Side-chain edits at the interface of an antibody Fv with a cupin barrel protein

The binder covers a patch of strands and adjoining loops on a Cupin 2 conserved barrel domain-containing protein from Alphaproteobacteria. The strands present glutamates, leucines and a lysine, and the loops are rich in proline. All structures here are computed, and every statement about binding is a prediction drawn from a modeled interface, not a measurement.

Target sequence: MEATIISLKPLSGNFPKISRPGLSIYEVVPVSAGQPFKLEIFDLSGPMTPHYHKIQSHLITVLEGYLEVLTTEKEPLLLGPLESITIVPGVIHNIKSVGNVVRFSSLASPAFDYPEDVYSPETPSSGSELV

Starting Fv: VH: DVQLQESGPSLVKPSQTLSLTCSVTGDSIGIRRWSWIRKFPGNRLEYMGYVYRYGVIIYNPSLKSRISITRDTSKNQYYLDLNSVTTEDTATYYCANYMLGYWGQGTLVTVSA VL: DIVLTQSPATLSVTPGNSVSLSCRASQSVDFLLHWYQQKSHESPRLLIKYTSTRASGIPSRFRGRGRGTRFRLSINSVETEDFGMYFCQQDFSSHLTFGGGTKLEIK

Computed backbone of the complex, before any changes:
């Protein structure tokens, strides 16, 4: 099997897979490509909703703008251009733009299409005296 | 152990600029979300804005025309300027990293002729 | 703006009794809602983060619950040190907002 060249150059002229107010998602490596991962580019303005995965890991890399990542385990983290975060299975997270629109890539493995392996969290708990 | 301390004038005349400094010890202001929050005489809290890494700043939209938040990472300080104040800006002003539970003691600023 | 409406505005209670404070959001904030206490002459103190997780050092008599647009803070067996103001605050949008507060006072 030969190596495949995948170019991100034409994204400004491409139609997004998903487009709604505050969110555009562009496929770069779709699940149908049969790779062990998928790769998408997001243009995000405002927040997404909290969720987690049971199997899938994500590598999120900011390309333009600023992305705030909220996890219940740590204080909020701001990512700027060329910074990355890995979200492992089980980690409840939410993301939102800070200021203007943020563009970021999401590399996810294994390759699942939304809403596969996407779960809404129950109210989180900590090491406090709950339970 | 993180500590925050507000400093600045306690009395400002209407139409002037209210300027406050937050001095932080025990943590670097270069990597966290550092906020200005005020409490009005009716016990209402208002989130004014915050500064983040790389100097990224978010303002409360209702204040956007009058507010400036800046920082000096070499002094580990961040600042609030609120222009064109009126008596309605009389409040206790706090600096905070509210997610970690660190707040300054607050400073009362009275806007009066 | 996401508006947080707290009720009641004032709650009078005899120490030893339990209370429940309400916070309603104008749109869903999922579980990204926090609670603060402010006693007289003190700075606000984080009580509960992310709806239900107590901050470090907060007694177990403080409990939070809710999701989406409706949240409650419960205080079992109120103690005299609990009197003061309670505020909810959302961290769903980048424009952070507080509720109007509930004053907890001795009956």
């Amino acid at each position: 099997m030969e190596a495949t060249i995948i170019s991100l150059k034409p994204l400004s002229g491409n139609f997004p897979k998903i487009s709604r107010p505050g969110l555009s998602i562009y496929e770069v490596v779709p699940v149908s490509a049969g790779q062990p991962f998928k790769l998408e580019i997001f243009d995000l303005s405002g927040p997404m909703t909290p969720h987690y995965h049971k199997i899938q890991s994500h590598l999120i890399t900011v390309l333009e703008g600023y992305l705030e990542v909220l996890t219940t385990e740590k204080e909020p983290l701001l990512l700027g251009p060329l910074e990355s975060i890995t979200i492992v299975p089980g980690v409840i997270h939410n993301i939102k733009s800070v200021g203007n629109v943020v563009r970021f890539s999401s590399l996810a493995s294994p390759a699942f299409d939304y809403p596969e392996d996407v779960y809404s969290p129950e109210t989180p708990s900590s090491g406090s005296e709950l339970v | 152990d993180v500590q925050l301390q507000e400093s600045g004038p306690s009395l400002v005349k209407p139409s002037q600029t209210l300027s406050l400094t937050c001095s932080v010890t025990g943590d670097s202001i270069g990597i966290r979300r550092w906020s200005w929050i005020r409490k009005f005489p009716g016990n209402r809290l208002e989130y004014m804005g915050y500064v983040y890494r790389y100097g990224v700043i978010i303002y409360n939209p209702s204040l956007k025309s009058r507010i400036s938040i800046t920082r000096d990472t070499s002094k580990n300080q961040y600042y609030l300027d609120l222009n064109s104040v009126t008596t309605e800006d009389t409040a206790t002003y706090y600096c905070a990293n509210y997610m970690l539970g660190y707040w300054g003691q607050g400073t009362l600023v009275t806007v009066s002729a | 703006d996401i508006v947080l409406t707290q009720s009641p505005a004032t709650l009078s209670v005899t120490p030893g009794n339990s209370v429940s404070l309400s916070c309603r959001a104008s749109q869903s904030v999922d579980f990204l809602l926090h609670w603060y206490q402010q006693k007289s002459h003190e700075s606000p103190r984080l009580l509960i983060k992310y709806t239900s997780t107590r901050a470090s050092g907060i007694p177990s008599r403080f409990r939070g619950r809710g999701r989406g647009t409706r949240f409650r803070l419960s205080i079992n067996s109120v103690e005299t040190e609990d009197f003061g103001m309670y505020f909810c605050q959302q961290d769903f949008s980048s424009h952070l907002t507080f509720g109007g507060g509930t004053k907890l006072e001795i009956k």

Binder residues carry H: for the heavy chain or L: for the light chain, and unprefixed residues belong to the target. Numbering runs sequentially along each chain. Each step is made on, and compared with, the baseline, meaning the best design so far.

Step 1 changes H:arginine 53 to leucine in CDR-H2. The arginine forms a salt bridge with Glu83 and a hydrogen bond to the Leu78 backbone. The edit is strongly disfavored by the calculation and is dropped. The variant cannot be placed reliably on the target, so its contacts are unknown; a purely hydrocarbon side chain may suit this polar spot poorly.

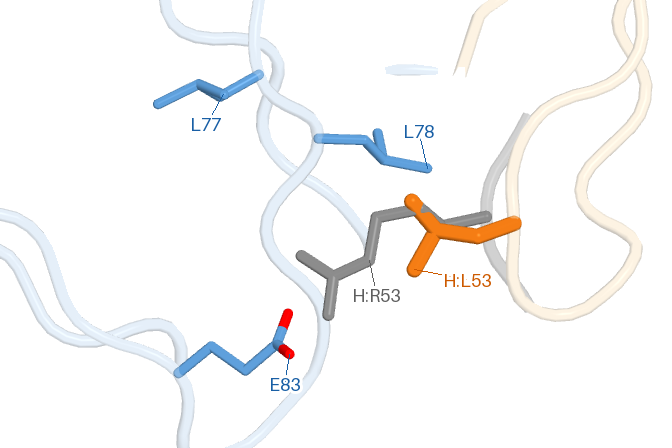
H:arginine 53 (gray) to leucine (orange), with target residues Leu77, Leu78 and Glu83 in blue. Each close-up shows one of several predicted models, with close polar atoms joined by dashes; some don't hold up in repeat predictions, and the text doesn't count them.

Step 2 changes the neighboring H:tyrosine 52 to threonine. The tyrosine hydrogen bonds to Glu68 and lies against both Glu68 and Leu78. This variant is expected to be a much weaker binder and is set aside. The model yields no dependable complex, but threonine is probably too short to replace either the ring or its distant hydroxyl.

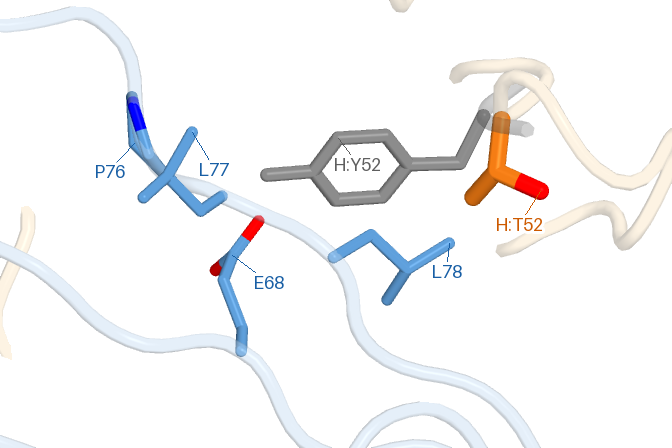
H:tyrosine 52 to threonine, beside Glu68, Pro76 and Leu78.

Step 3 changes H:arginine 53 to asparagine, again replacing the partner of Glu83 and the Leu78 backbone. The edit is predicted to be harmful, and the baseline stands. Asparagine rests against Leu78 without either polar interaction, and L:Thr51 loses contact with Thr123. Polarity may be insufficient here when the side chain is short.

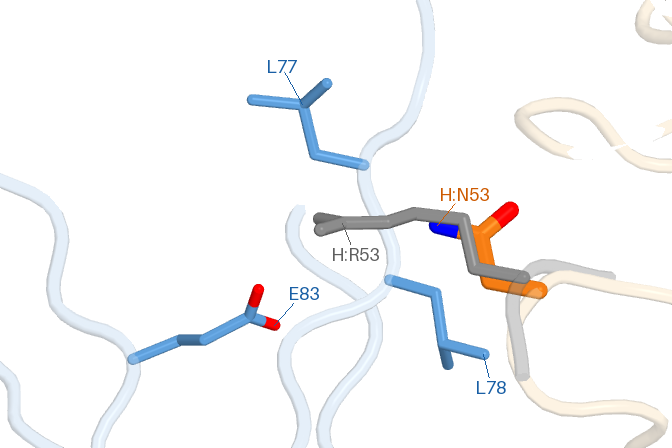
H:arginine 53 to asparagine, near Leu78 and Glu83.

Step 4 combines H:tyrosine 52 to glutamine with L:phenylalanine 31 to asparagine. The tyrosine engages Glu68 and Leu78, while the CDR-L1 phenylalanine sits among Pro50, Thr72, Ile92, Pro121 and Pro124. The pair is expected to hurt and is not kept. H:Gln52 preserves the Glu68 hydrogen bond and the Leu78 contact, but L:Asn31 retains only Pro50. The binder shifts, and L:Ser52 loses its hydrogen bond to the Pro124 backbone. Lost aromatic packing is a plausible cause, though neither edit can be blamed alone.

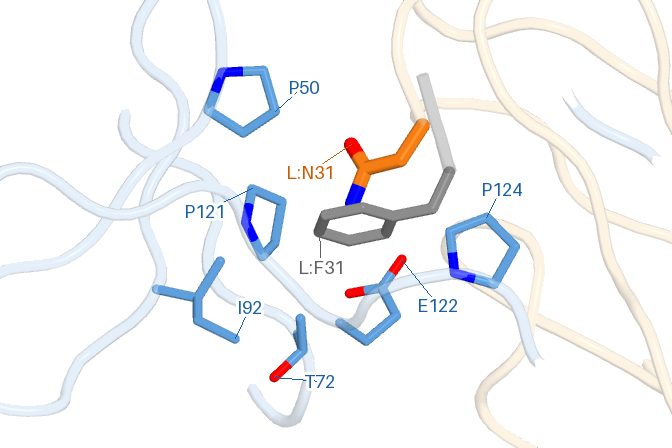
L:phenylalanine 31 to asparagine, among Pro50, Thr72, Ile92, Pro121 and Pro124.

Step 5 pairs L:threonine 53 to valine in CDR-L2 with L:leucine 96 to valine in CDR-L3. The threonine only grazes Pro124 and Ser128, and the leucine hardly reaches Lys96. The pair is favored by the calculation and enters the baseline. L:Val53 settles against Pro124, while L:Val96 makes no lasting target contact. L:Tyr50 gains Leu70, and L:Asp91 loses both its Lys96 salt bridge and its unfavorable closeness to Glu68. Nonpolar contact with the proline ring may contribute, but the edits are not tested separately.

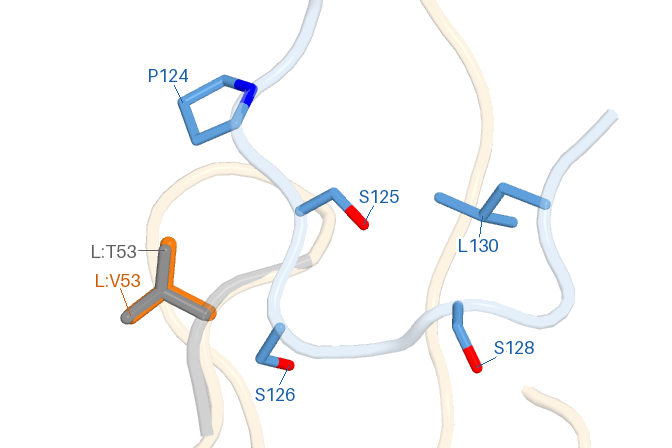
L:threonine 53 to valine, alongside Pro124, Ser125 and Ser128.

Step 6 changes L:phenylalanine 92 to leucine in CDR-L3, where the ring lies on Pro47 and Met48. A weaker binder is expected, so phenylalanine stays. Leucine keeps Pro47 and makes a backbone hydrogen bond to Lys96, but gives up Met48. The broader ring probably covers this nonpolar loop better.

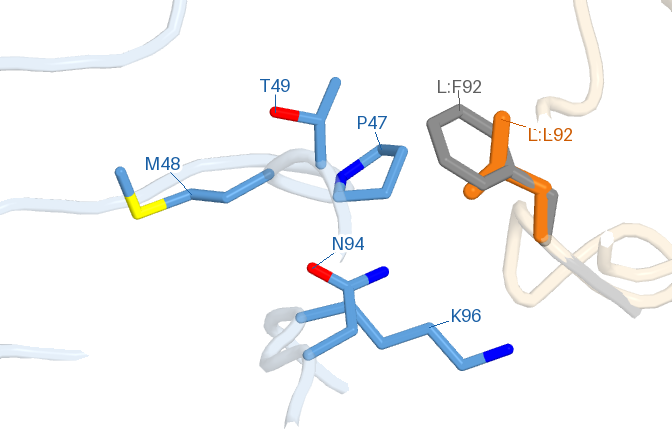
L:phenylalanine 92 to leucine, with Pro47, Met48 and Lys96.

Step 7 changes L:aspartate 30 to serine in CDR-L1, where the aspartate touches Pro50. The edit is predicted to be very harmful and is discarded. Serine still touches Pro50, so the local contact does not explain the result. Elsewhere, framework residue L:Arg67 loses its hydrogen bond to the Pro121 backbone and L:Tyr50 leaves Leu70, suggesting that the aspartate helps position other side chains.

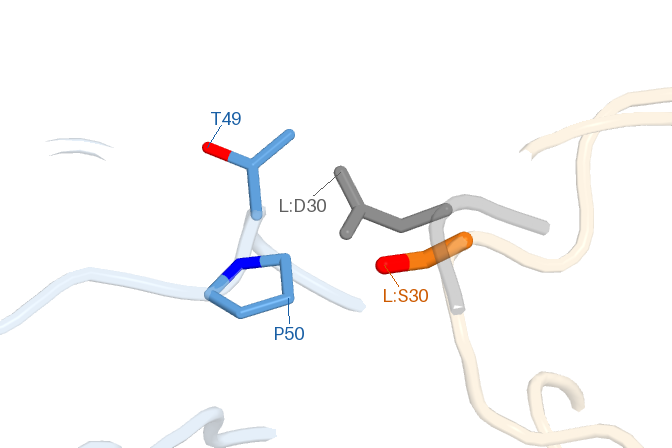
L:aspartate 30 to serine, next to Thr49 and Pro50.

Step 8 changes H:arginine 33 to lysine in CDR-H1. The arginine forms a salt bridge with Glu68 but also lies near the positive charge of Lys96. The edit is expected to help and is carried forward. Lysine keeps the salt bridge without that close approach in this model, and L:Phe92 gains Thr49. A more compact charged group may fit better beside the oppositely charged target residues.

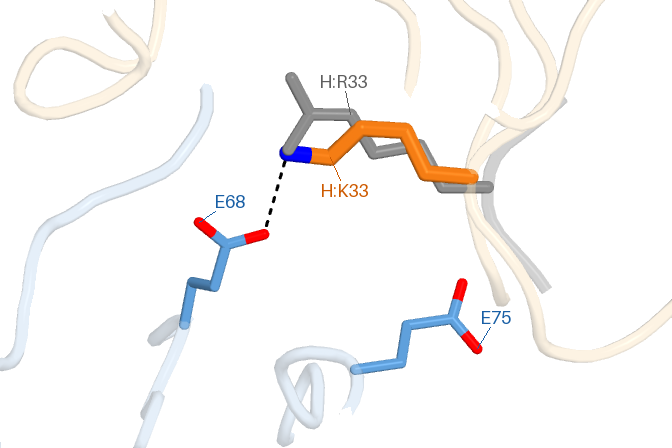
H:arginine 33 to lysine, with Glu68 and Glu75.

Step 9 changes L:phenylalanine 31 to isoleucine. In the current baseline the ring contacts Pro50, Pro124 and Leu130. The calculation strongly disfavors the edit, leaving the baseline unchanged. Isoleucine meets Pro50 and Pro121, while the bond from L:Ser52 to Pro124 and the contact of L:Tyr50 with Leu70 disappear. The site seems to need the reach and flatness of a ring as well as hydrophobicity.

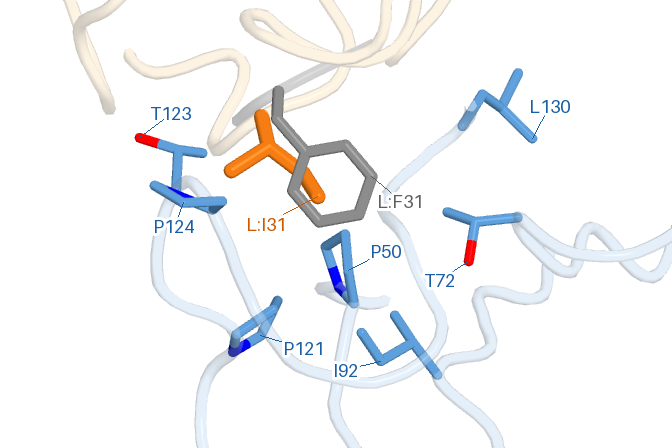
L:phenylalanine 31 to isoleucine, among Pro50, Pro121, Pro124 and Leu130.

Step 10 changes L:valine 53 to phenylalanine, at a position resting on Pro124. This is expected to hurt considerably, and valine is retained. The new ring reaches Thr72 as well as Pro124, but L:Phe31 trades Pro124 for Ile92 and Pro121, L:Tyr50 loses Leu70, and L:Phe92 loses Met48. The added bulk likely disturbs the packing of the other light-chain aromatics.

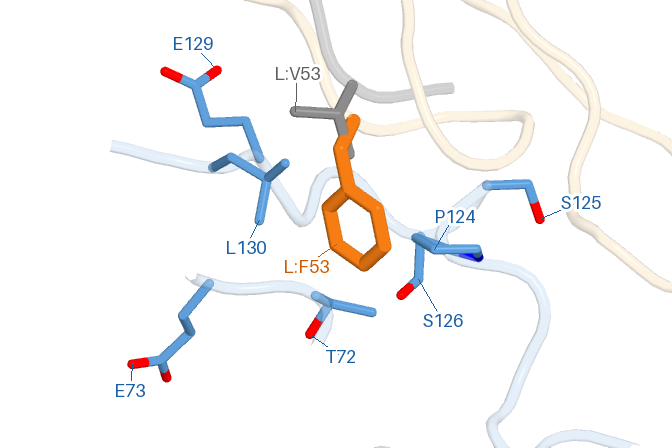
L:valine 53 to phenylalanine, near Thr72, Pro124 and Leu130.

Step 11 changes L:serine 52 to glycine in CDR-L2. The serine hydrogen bonds to the Pro124 backbone. The edit is predicted to be helpful and joins the baseline. Glycine makes backbone-to-backbone hydrogen bonds with Pro124 and Ser126, while L:Phe31 gains Thr72, L:Leu32 gains Pro50 and L:Tyr50 gains Pro124. Its small size and flexibility probably let the main chains draw together.

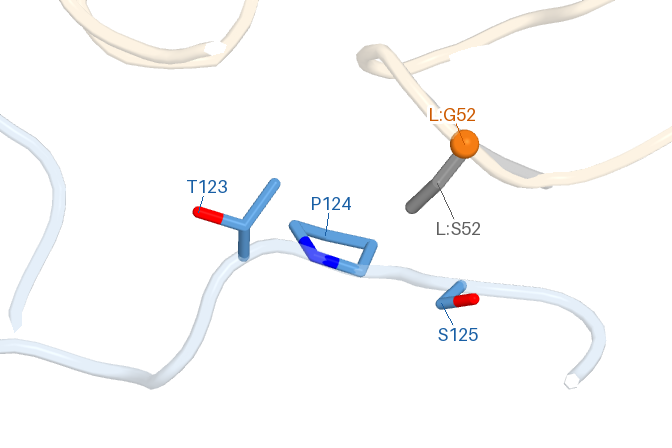
L:serine 52 to glycine, beside Thr123, Pro124 and Ser125.

Step 12 changes H:arginine 53 to glutamine. Here the arginine leans on Leu78, bonds to its backbone and pairs with Glu83. The edit is predicted to be harmless but brings no gain, so arginine remains. Glutamine keeps only the Leu78 packing; H:Tyr52 gains Val98, while other contacts lapse, including H:Leu100 with Glu75. Given the leucine and asparagine results on an earlier baseline, length combined with polarity may matter more than the salt bridge.

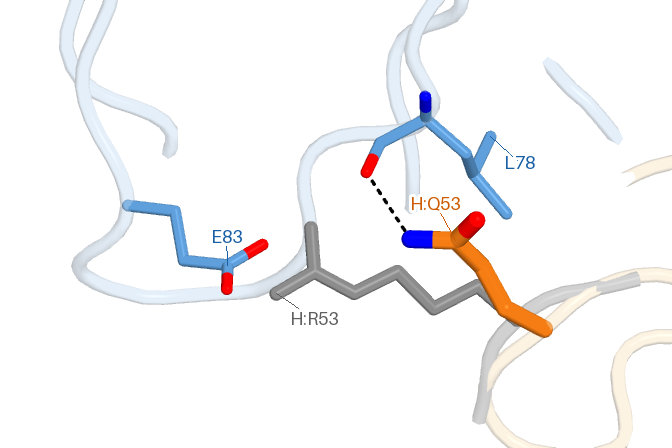
H:arginine 53 to glutamine, with Leu78 and Glu83.

Step 13 changes L:phenylalanine 31 to threonine, where the ring now spans Pro50, Thr72 and Pro124. The variant is expected to be a far weaker binder and is dropped. Threonine merely brushes Pro50, and L:Leu32, L:Tyr50 and L:Thr51 lose Pro50, Pro124 and Thr123, respectively. The ring appears to support the surrounding light-chain contacts by bridging separate target loops.

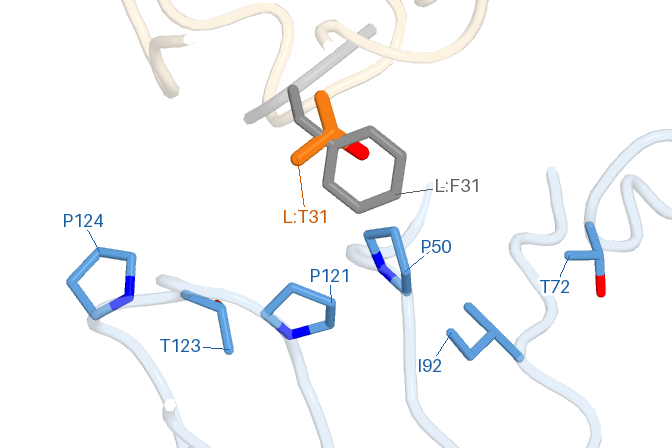
L:phenylalanine 31 to threonine, among Pro50, Thr72, Thr123 and Pro124.

Step 14 combines H:arginine 53 to asparagine with L:leucine 32 to asparagine. The arginine engages Leu78 and Glu83, and the CDR-L1 leucine lies on Pro50 and Leu70. The pair is strongly disfavored by the calculation and is not adopted. H:Asn53 keeps only Leu78 packing, L:Asn32 exchanges its nonpolar contacts for a hydrogen bond to Asn94, and L:Phe92 loses Met48 and its backbone bond to Lys96. The predicted penalty exceeds that of step 3, hinting that the leucine matters, although the baselines differ.

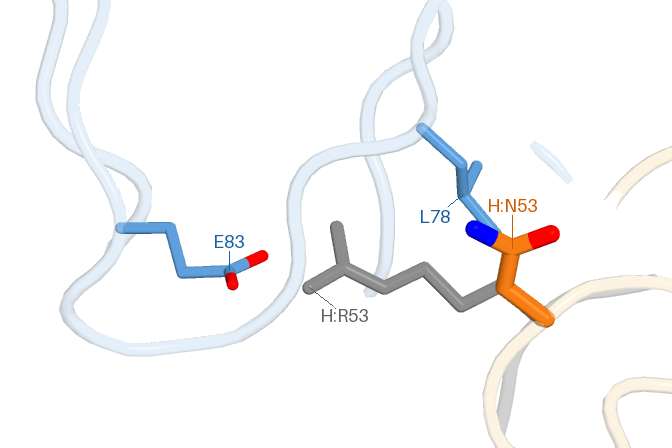
H:arginine 53 to asparagine, beside Leu78 and Glu83.

Step 15 changes H:isoleucine 58 to valine in CDR-H2, where the isoleucine contacts Val98. The calculation is indifferent to the edit, and the baseline is kept. The shorter side chain only skims Val98 and Gly99, which suggests that this contact contributes little.

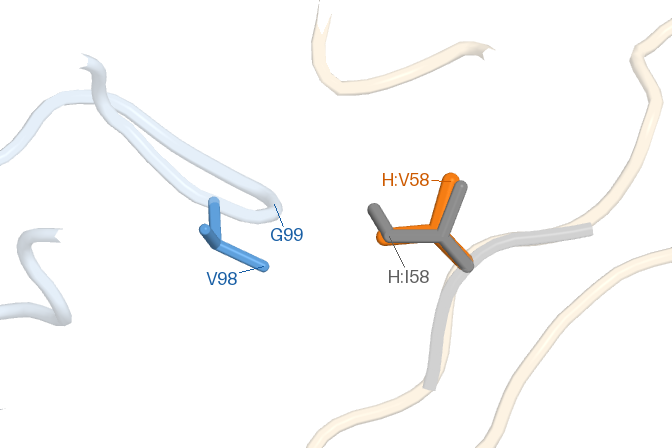
H:isoleucine 58 to valine, near Val98 and Gly99.

The best design is the baseline set in step 11, carrying H:Lys33, L:Gly52, L:Val53 and L:Val96. It is expected to be a much stronger binder than the starting Fv, and its interface is modeled with confidence. H:Lys33 lies near Lys96 in this model, so relief of charge repulsion is an uncertain explanation for step 8.

Final Fv: VH: DVQLQESGPSLVKPSQTLSLTCSVTGDSIGIRKWSWIRKFPGNRLEYMGYVYRYGVIIYNPSLKSRISITRDTSKNQYYLDLNSVTTEDTATYYCANYMLGYWGQGTLVTVSA VL: DIVLTQSPATLSVTPGNSVSLSCRASQSVDFLLHWYQQKSHESPRLLIKYTGVRASGIPSRFRGRGRGTRFRLSINSVETEDFGMYFCQQDFSSHVTFGGGTKLEIK

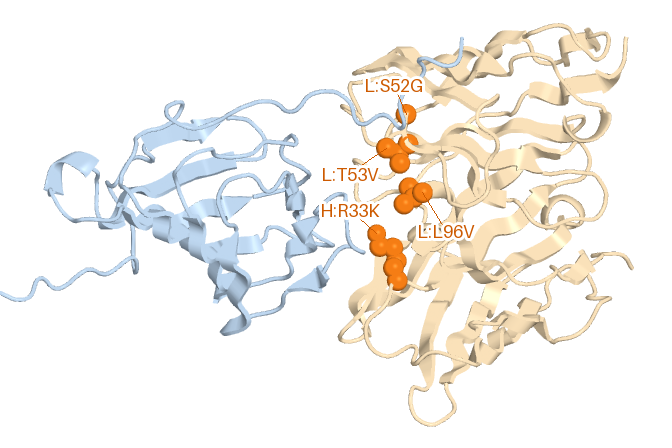
The final complex, with the target in pale blue, the binder in pale orange and the side chains that differ from the start as orange spheres.

Against the target's acidic residues, the predictions favor lysine over arginine at H:33 to pair with Glu68, tyrosine at H:52 to meet Glu68 and Leu78, and a long polar side chain, arginine or glutamine, at H:53. Position H:58 accepts isoleucine or valine. Against the proline-rich loops, they favor phenylalanine at L:31 and L:92, aspartate at L:30, and glycine at L:52 for backbone pairing. Valine at L:53 and leucine at L:32 also appear suitable, though part or all of their support comes from paired edits. The predictions argue against replacing the tested aromatic rings with smaller side chains, placing leucine or asparagine at H:53, using serine at L:30, or crowding L:53 with a ring.